# Fitting a minibinder to mannose-1-phosphate guanylyltransferase

A tryptophan on a helix, with glutamates and arginines nearby, is the landmark of this site on mannose-1-phosphate guanylyltransferase from Gammaproteobacteria. We follow an 82-residue minibinder as mutations are tried on the running best design. All structures and outcomes here are computed, and none has been checked by experiment.

Target sequence: MRAMLLAAGLGTRLRPLTDSRPKPLLEVGGLTLIEHQIRRLQDAGIQEIVVNLHYMGQRIEKTLGDGSRWGAKIHYSWEQDLLETGGGIKAALDIIGDEAFAVVSSDVYMDMNYEDLPRNLVSGSLGCLVMVSNPPHHPRGDFSLNGDRLEFEGNRMTYSGVSVLNPEIFQGIEEDAFPLRWALERAITAGRLHGMLHNGYWCDVGTPERYALLEKHLSSLEADE

Starting binder: DEEEVERLFDKALDNPDFRDQFFGGDNFYGDGDDDLSREELLARFRRFLKFLSRYAGDLDDYYRRFLRRLDDSDDDRRRRRQ

Co-folded model of the target and the binder:
């Protein structure tokens, strides 16, 4: 299984922290945000990782190199224009290939064991999203989880930024730039998008306040060791 | 049909769920881009509707589900005001 690791975002709400450093390279708990994800992927035996680059992409590429430091192999998908997440993943499909693949945002921290990610999707499924409880800043959530199927209606939960997708989810999309949400909603409408629940720790590192909360969380884990 | 598009746009713009989801781009965490003008948001909305119309196997069913989501959110906001 290959993974798409999303790193092309601008990080504007983390200013001034991101004025001199791209968001994936912000340090928390002694590691960069993106390194936390690389280590979790590697621990799960997911060694081939595609990273999309745009904002300060040369600095990210220089820092990560070929991934051999983590026993990984990192491929880079350079985006000259902002493609949004859906467009960025679609542009990288020639590197990702034609099998189910993991999608991981560098914008989040989650204590999930990525061995629990499905290596094979259920028959006819276009994907499996890892869902979490709604954080205080996103009380409305994204999609409801009914059994293992995602739907629009009901008690909505928040998409964690971690999923497994079938490349078919992008089939026939002509647009170069589009949000991932559009492909996900098309799959939900077709009854072909699934989900799983993560009840552990999750944090989207979108503001200095949430960045500080994550630092505090990780510091408390080190003290307990 | 343009009248319907602008009506749906105004409903979506006034609903926080759809404003974050639709006009925030890839933002699943409620962190939208608030700097866009009404004209830019309407252009994004037309892009979204065009996407729905191209990729729905049953266009009417796709639009009916979308409209139902907008109406349901609108009713919830009205109840909270009371």
């Amino acid at each position: 299984m290959r993974a798409m690791l999303l790193a092309a975002g601008l990080g504007t709400r983390l200013r001034p922290l991101t004025d001199s450093r791209p968001k994936p390279l912000l340090e928390v708990g002694g590691l960069t945000l993106i390194e936390h994800q690389i280590r979790r992927l590697q621990d799960a035996g997911i060694q081939e990782i595609v990273v999309n680059l745009h904002y300060m992409g040369q600095r990210i590429e220089k820092t990560l190199g070929d991934g051999s430091r983590w026993g990984a192999k990192i491929h880079y998908s350079w985006e000259q224009d902002l493609l949004e997440t859906g467009g960025g993943i679609k542009a990288a499909l020639d590197i990702i290939g034609d099998e189910a693949f993991a999608v991981v945002s560098s914008d989040v921290y989650m204590d999930m064991n990525y061995e629990d990610l499905p290596r094979n999707l259920v028959s006819g499924s276009l994907g499996c999203l890892v869902m979490v409880s709604n954080p205080p800043h996103h009380p409305r959530g994204d999609f409801s989880l009914n059994g293992d199927r995602l739907e629009f209606e009901g008690n909505r939960m928040t998409y964690s930024g971690v999923s497994v997708l079938n490349p078919e989810i992008f089939q026939g999309i002509e647009e170069d730039a589009f949000p991932l949400r559009w492909a996900l909603e098309r799959a939900i409408t077709a009854g072909r998008l699934h989900g799983m629940l993560h009840n552990g720790y999750w944090c989207d590192v979108g503001t200095p306040e949430r960045y500080a909360l994550l630092e505090k969380h990780l510091s408390s884990l080190e003290a307990d060791e | 049909d343009e009248e319907e598009v602008e009506r749906l746009f105004d409903k979506a713009l006034d609903n926080p769920d759809f404003r974050d989801q639709f006009f925030g781009g890839d933002n699943f965490y409620g962190d939208g881009d608030d700097d866009l003008s009404r004209e830019e948001l309407l252009a994004r909305f037309r892009r979204f509707l065009k996407f729905l119309s191209r990729y729905a196997g049953d266009l009417d069913d796709y639009y009916r589900r979308f409209l139902r989501r907008l109406d349901d959110s609108d009713d919830d906001r009205r109840r909270r005001r009371q």

At the start, binder helix 3 lays R47, F48 and F51 against that tryptophan, the target's W182. A binder loop carrying D26, F28, Y29 and D31 reaches target residues including T85, F143 and R13, while helices 2 and 4 meet the target's R140 and T189, respectively.

## 1. F48L and F51V

Is the interaction with the target likely to be reinforced by F48L with F51V?

Result: No, it is predicted to be undermined. Both helix 3 phenylalanines rest on the target's W182, and F51 also touches its I173. With leucine and valine, the binder has no reliable modelled placement. Smaller aliphatic side chains probably cover the tryptophan less well, though the two effects cannot be separated. The starting design stays.

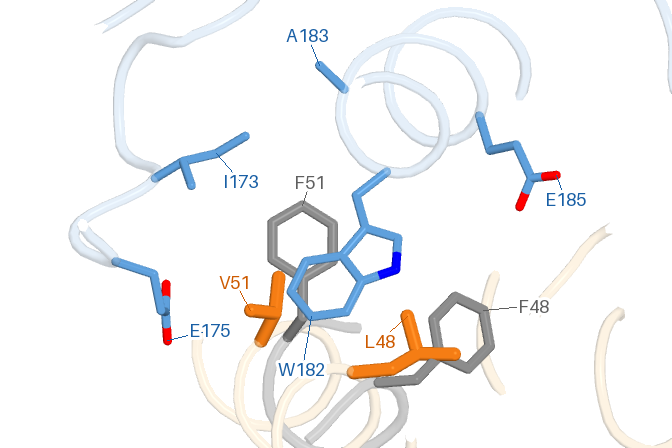
F48L and F51V near target I173 and W182, with old side chains gray, new ones orange and target residues blue. Only one of the repeated predictions is pictured each time, with dashes for its possible hydrogen bonds; some don't hold up in repeat predictions, and the text doesn't count them.

## 2. D20E

Up, down, or flat: predicted binding after D20E?

Result: Flat. On binder helix 2, D20 only grazes the target's R140, and the longer glutamate leans on its H138 instead. Keeping the charge while trading a light contact seems to matter little, and the mutation is not kept.

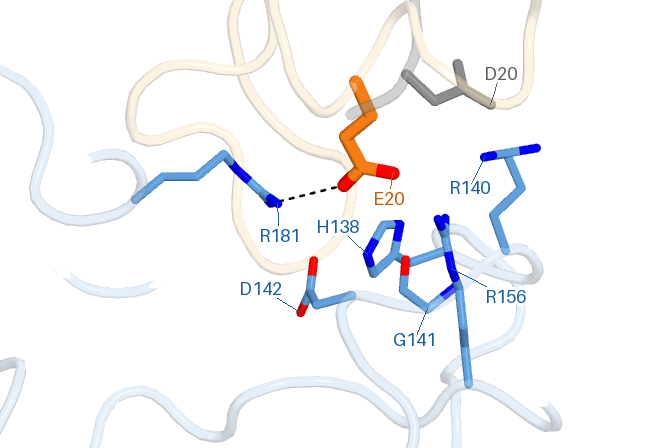
D20E near target H138 and R140, with the old binder laid onto the new pose.

## 3. R47H and F51L

Weaker or stronger: the binder with R47H and F51L?

Result: Far weaker, by prediction. Binder R47 forms a salt bridge with target E84, hydrogen-bonds to the A177 backbone and lies against W182. Histidine is shorter and mostly uncharged, while leucine removes the aromatic ring that F51 sets against target I173 and W182. Either loss could explain why no dependable pose emerges.

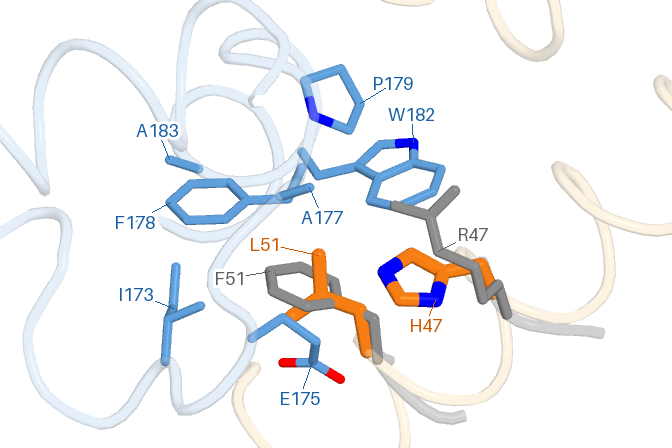
R47H and F51L beside target I173, A177 and W182.

## 4. Y29L and D33E

Is Y29L with D33E likely to be harmful to binding?

Result: No, it is predicted to be beneficial. In the binder loop, Y29 touches target V108, W202 and D204, whereas leucine keeps only D204. Position 33 makes no lasting contact as either acid. On helix 4, L59 gains contact with target T189, and Y63 a hydrogen bond to target E185. The smaller loop residue may let that helix settle, but the local contacts alone do not explain the gain. Both mutations enter the running best.

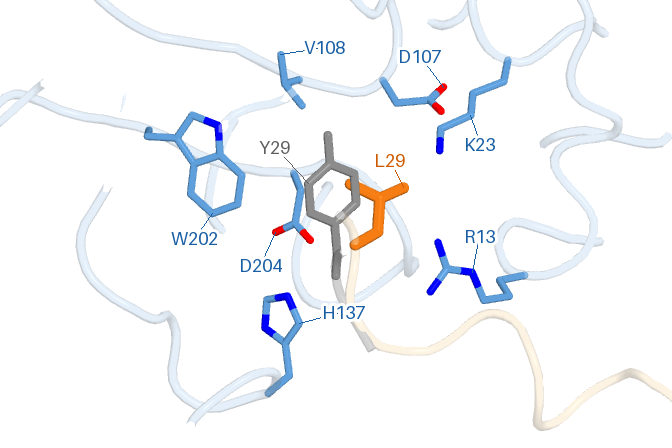
Y29L among target V108, W202 and D204.

## 5. D20E and R47L

Would D20E with R47L tighten or loosen the grip on the target?

Result: Loosen it greatly, in the prediction, leaving no trustworthy pose. Binder D20 only brushes target H138, R140 and R181, and D20E alone is neutral in variant 2. Suspicion therefore falls on R47L, since leucine can supply neither arginine's salt bridge to target E84 nor its hydrogen bond to the A177 backbone.

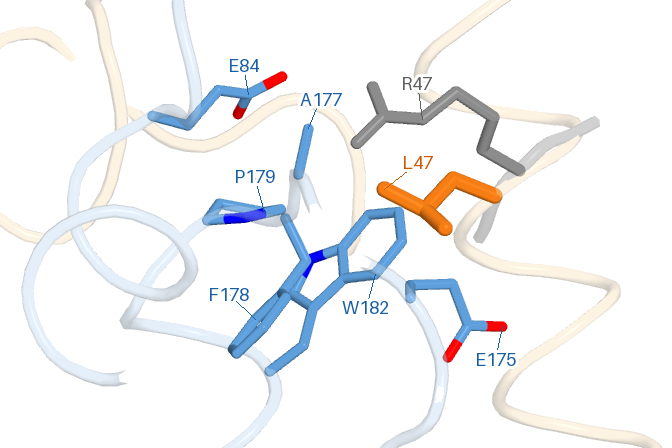
R47L beside target E84, A177 and W182.

## 6. Y63R

Is Y63R expected to increase the affinity of the binder for the target?

Result: No; a decrease is expected. Binder Y63 hydrogen-bonds to target E185. Arginine might look like a natural partner for that acid, yet it finds no stable contact. The pose shifts, and although binder Y62 takes over the bond to E185, the loop loses contacts, including D31's salt bridge to target R13. The tyrosine apparently helps seat the binder, and it stays.

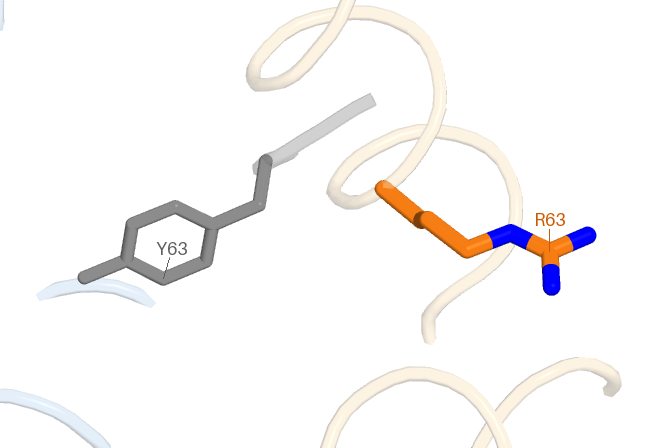
Y63R, with the old binder laid onto the new pose and no target residue close enough to draw.

## 7. F51M

Is the interaction with the target likely to be reinforced by F51M?

Result: No, it is predicted to be badly undermined. Flexible methionine replaces the ring lying on target I173 and W182, and the binder can no longer be placed with confidence. This single mutation isolates position 51 and suggests that hydrophobicity is not enough there: the flat, rigid shape probably matters too.

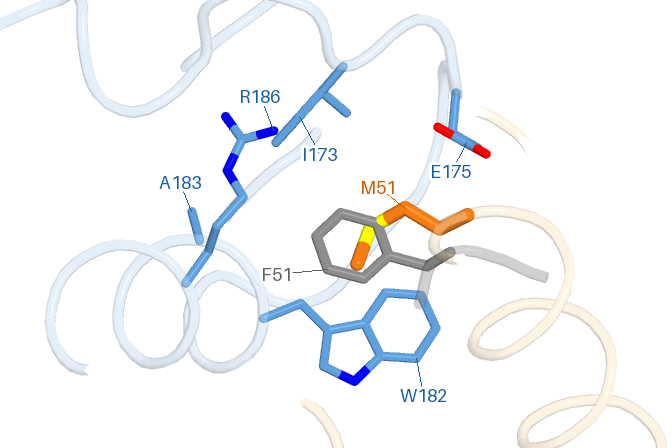
F51M near target I173, W182 and R186.

## 8. A56F

Up, down, or flat: predicted binding after A56F?

Result: Flat. In the loop after binder helix 3, alanine touches target R186, and phenylalanine extends to E185 and T189 as well. Binder Y62 also reaches T189, but Y63 loses its hydrogen bond to E185. The gains and the loss may cancel, and the running best keeps alanine.

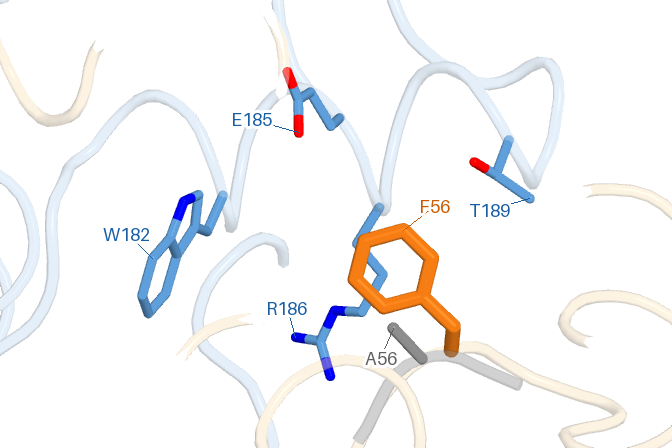
A56F beside target E185, R186 and T189.

## 9. N27S and D72R

Weaker or stronger: the binder with N27S and D72R?

Result: Much stronger, by prediction. Binder N27 has no steady partner, but serine sits against target H138. Position 72, on helix 4, makes no lasting contact before or after. The pose shifts: binder D26 leaves target E84, a like charge, gives up its bond to the T85 backbone, and gains a salt bridge with R13 and contact with H137. Binder D20 settles on target R140. Exchanging repulsion for attraction plausibly helps, though neither mutation can be credited alone. Both are carried forward.

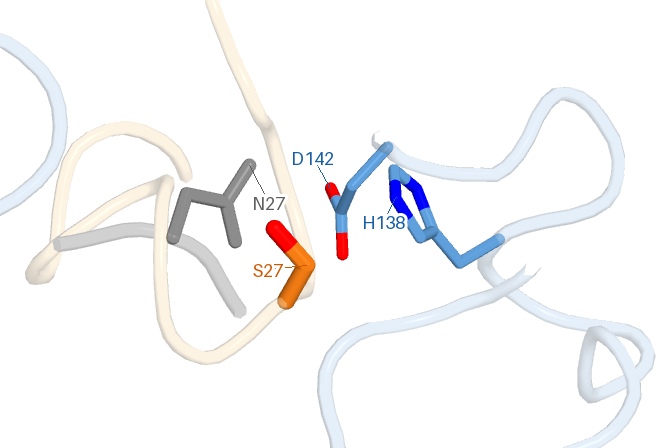
N27S near target H138 and D142.

## 10. F48Y and R54N

Is F48Y with R54N likely to be harmful to binding?

Result: Yes, harm is predicted. Tyrosine at binder position 48 stays on target W182 and adds a hydrogen bond to E185. Asparagine at 54, short and neutral, loses arginine's salt bridge to target E175. That loss may outweigh the new bond, but the tyrosine is not tested alone. Neither is kept.

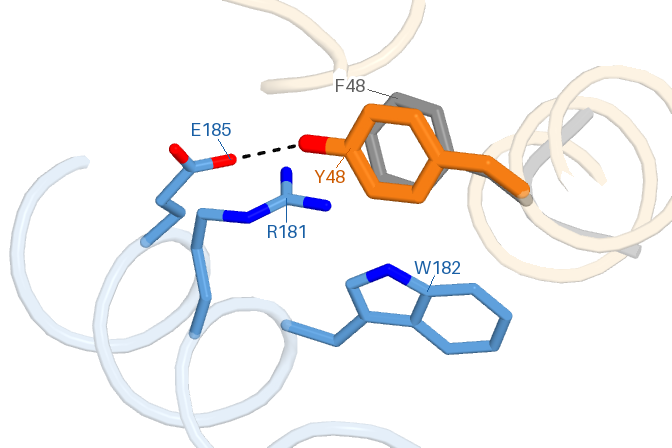
F48Y beside target R181, W182 and E185.

## 11. Q21P

Would Q21P tighten or loosen the grip on the target?

Result: Loosen it sharply, as modelled. On binder helix 2, Q21 hydrogen-bonds to target R156, while proline merely skims R181. Its neighbours suffer too: D20 comes off target R140, and the F22 backbone loses its bond to target R181. Proline lacks the amide hydrogen that helices rely on, so it probably distorts this stretch.

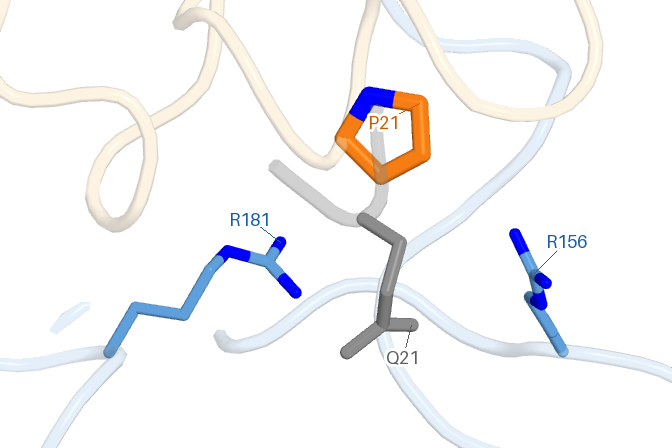
Q21P near target R156 and R181, with the old binder laid onto the new pose.

## 12. F51Y and L59G

Is F51Y with L59G expected to increase the binder's affinity?

Result: No; a large decrease is expected. Tyrosine preserves position 51's contacts with target I173 and W182 and adds a bond to the W182 backbone. Glycine erases L59's packing against target F152, E185, R186 and T189, and binder Y63 loses its bond to E185. A stripped, more flexible helix 4 is a plausible cause, although the tyrosine may share the blame.

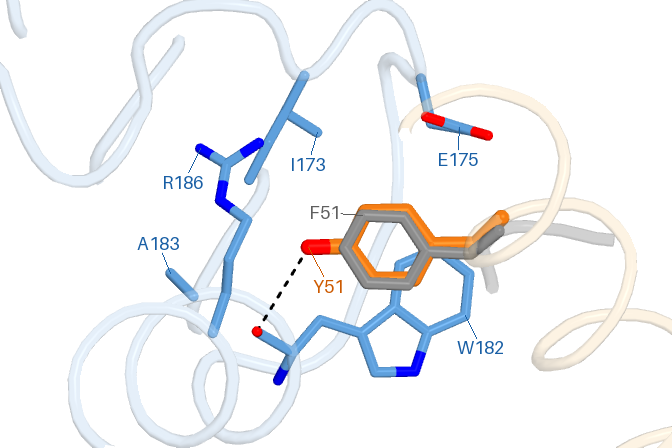
F51Y among target I173, W182 and A183.

## 13. Y55Q

Is the interaction with the target likely to be reinforced by Y55Q?

Result: Yes, it is predicted to be reinforced. Binder Y55 lies on target G172, I173 and E175, whereas glutamine hardly reaches R186, so local contacts do not explain the benefit. The gains appear in the distant binder loop: D31 escapes the like charge of target E84 and bonds to the L180 backbone, while D34 and D35 meet target R13 and T12. Removing the bulky ring may permit this adjustment. Y55Q joins the running best.

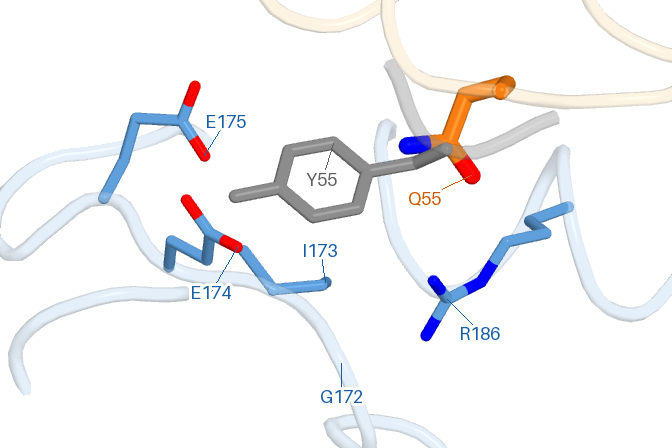
Y55Q near target G172, I173, E175 and R186.

## 14. G25P and F51Y

Up, down, or flat: predicted binding after G25P with F51Y?

Result: Far down. Binder G25 has no stable contact, while proline touches target R13 and bonds to it through the backbone. However, the loop rearranges, with S27 leaving target H138 and F28 leaving target L6. Tyrosine at 51 again bonds to the backbone of target W182, but trades I173 and E175 for R186. A stiffened loop, a displaced ring or both could be responsible, and the variant is dropped.

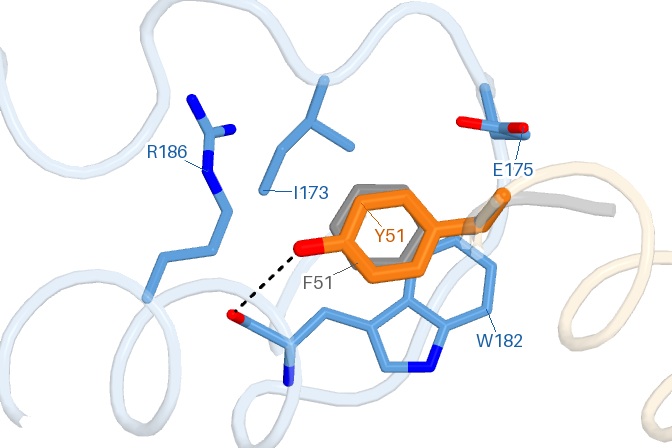
F51Y beside target I173, E175, W182 and R186.

## 15. D20E and D76E

Weaker or stronger: the binder with D20E and D76E?

Result: Neither, by prediction. Either acid at binder position 20 rests on target R140, and neither at position 76 engages the target steadily. With charges and contacts alike preserved, the running best stands.

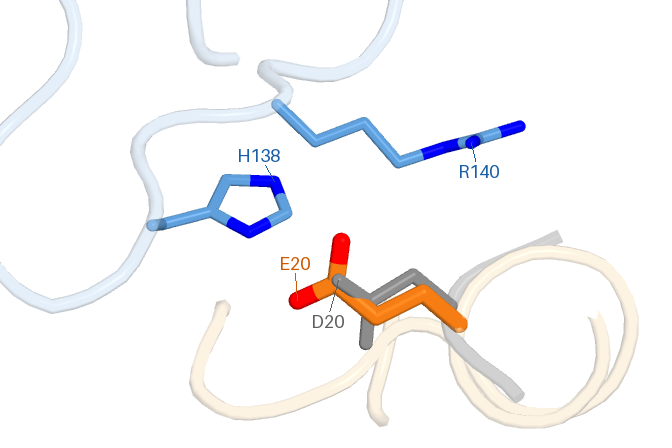
D20E near target H138 and R140.

## What this target wants

The overall best is variant 13, which carries N27S, Y29L, D33E, Y55Q and D72R. It is predicted to bind far better than the start, with a confidently modelled interface.

Final binder: DEEEVERLFDKALDNPDFRDQFFGGDSFLGDGEDDLSREELLARFRRFLKFLSRQAGDLDDYYRRFLRRLDRSDDDRRRRRQ

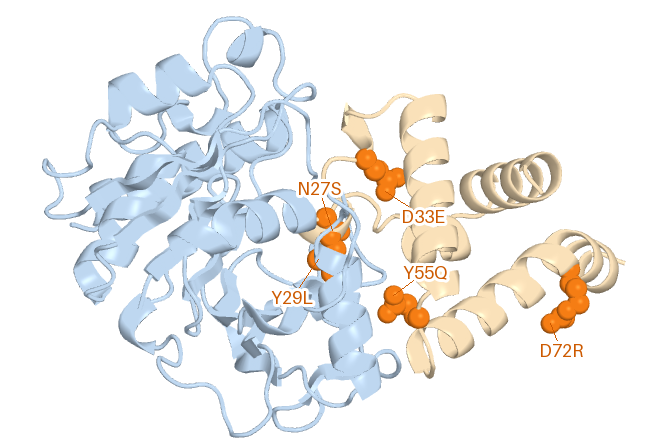
The final complex, with the target pale blue, the binder pale orange and side chains that differ from the start as orange spheres.

The predictions favor a binder helix that covers target W182 with phenylalanines at 48 and 51, flanked by arginines: R47 for target E84 and the A177 backbone, and R54 for target E174 and E175. The evidence is clearest for F51, since the others change only in pairs. On helix 4, they favor hydrophobic L59 and a Y63 that bonds to target E185. On helix 2, they favor hydrogen-bonding Q21 and accept either acid at 20.

In the favored loop, small S27 meets target H138, F28 lies against target L6 and Y159, and L29 against target F143 and L184. The acids D26 and D34 pair with target R13, and D31 bonds to target T85. Glutamine is preferred to tyrosine at binder position 55.

The predictions argue against methionine at 51, arginine at 63 and proline at 21, and every variant that replaces R47 or F51 fares worse. Extra contacts at a mutated position are no guarantee of better predicted binding, so judge each mutation by what happens across the whole interface.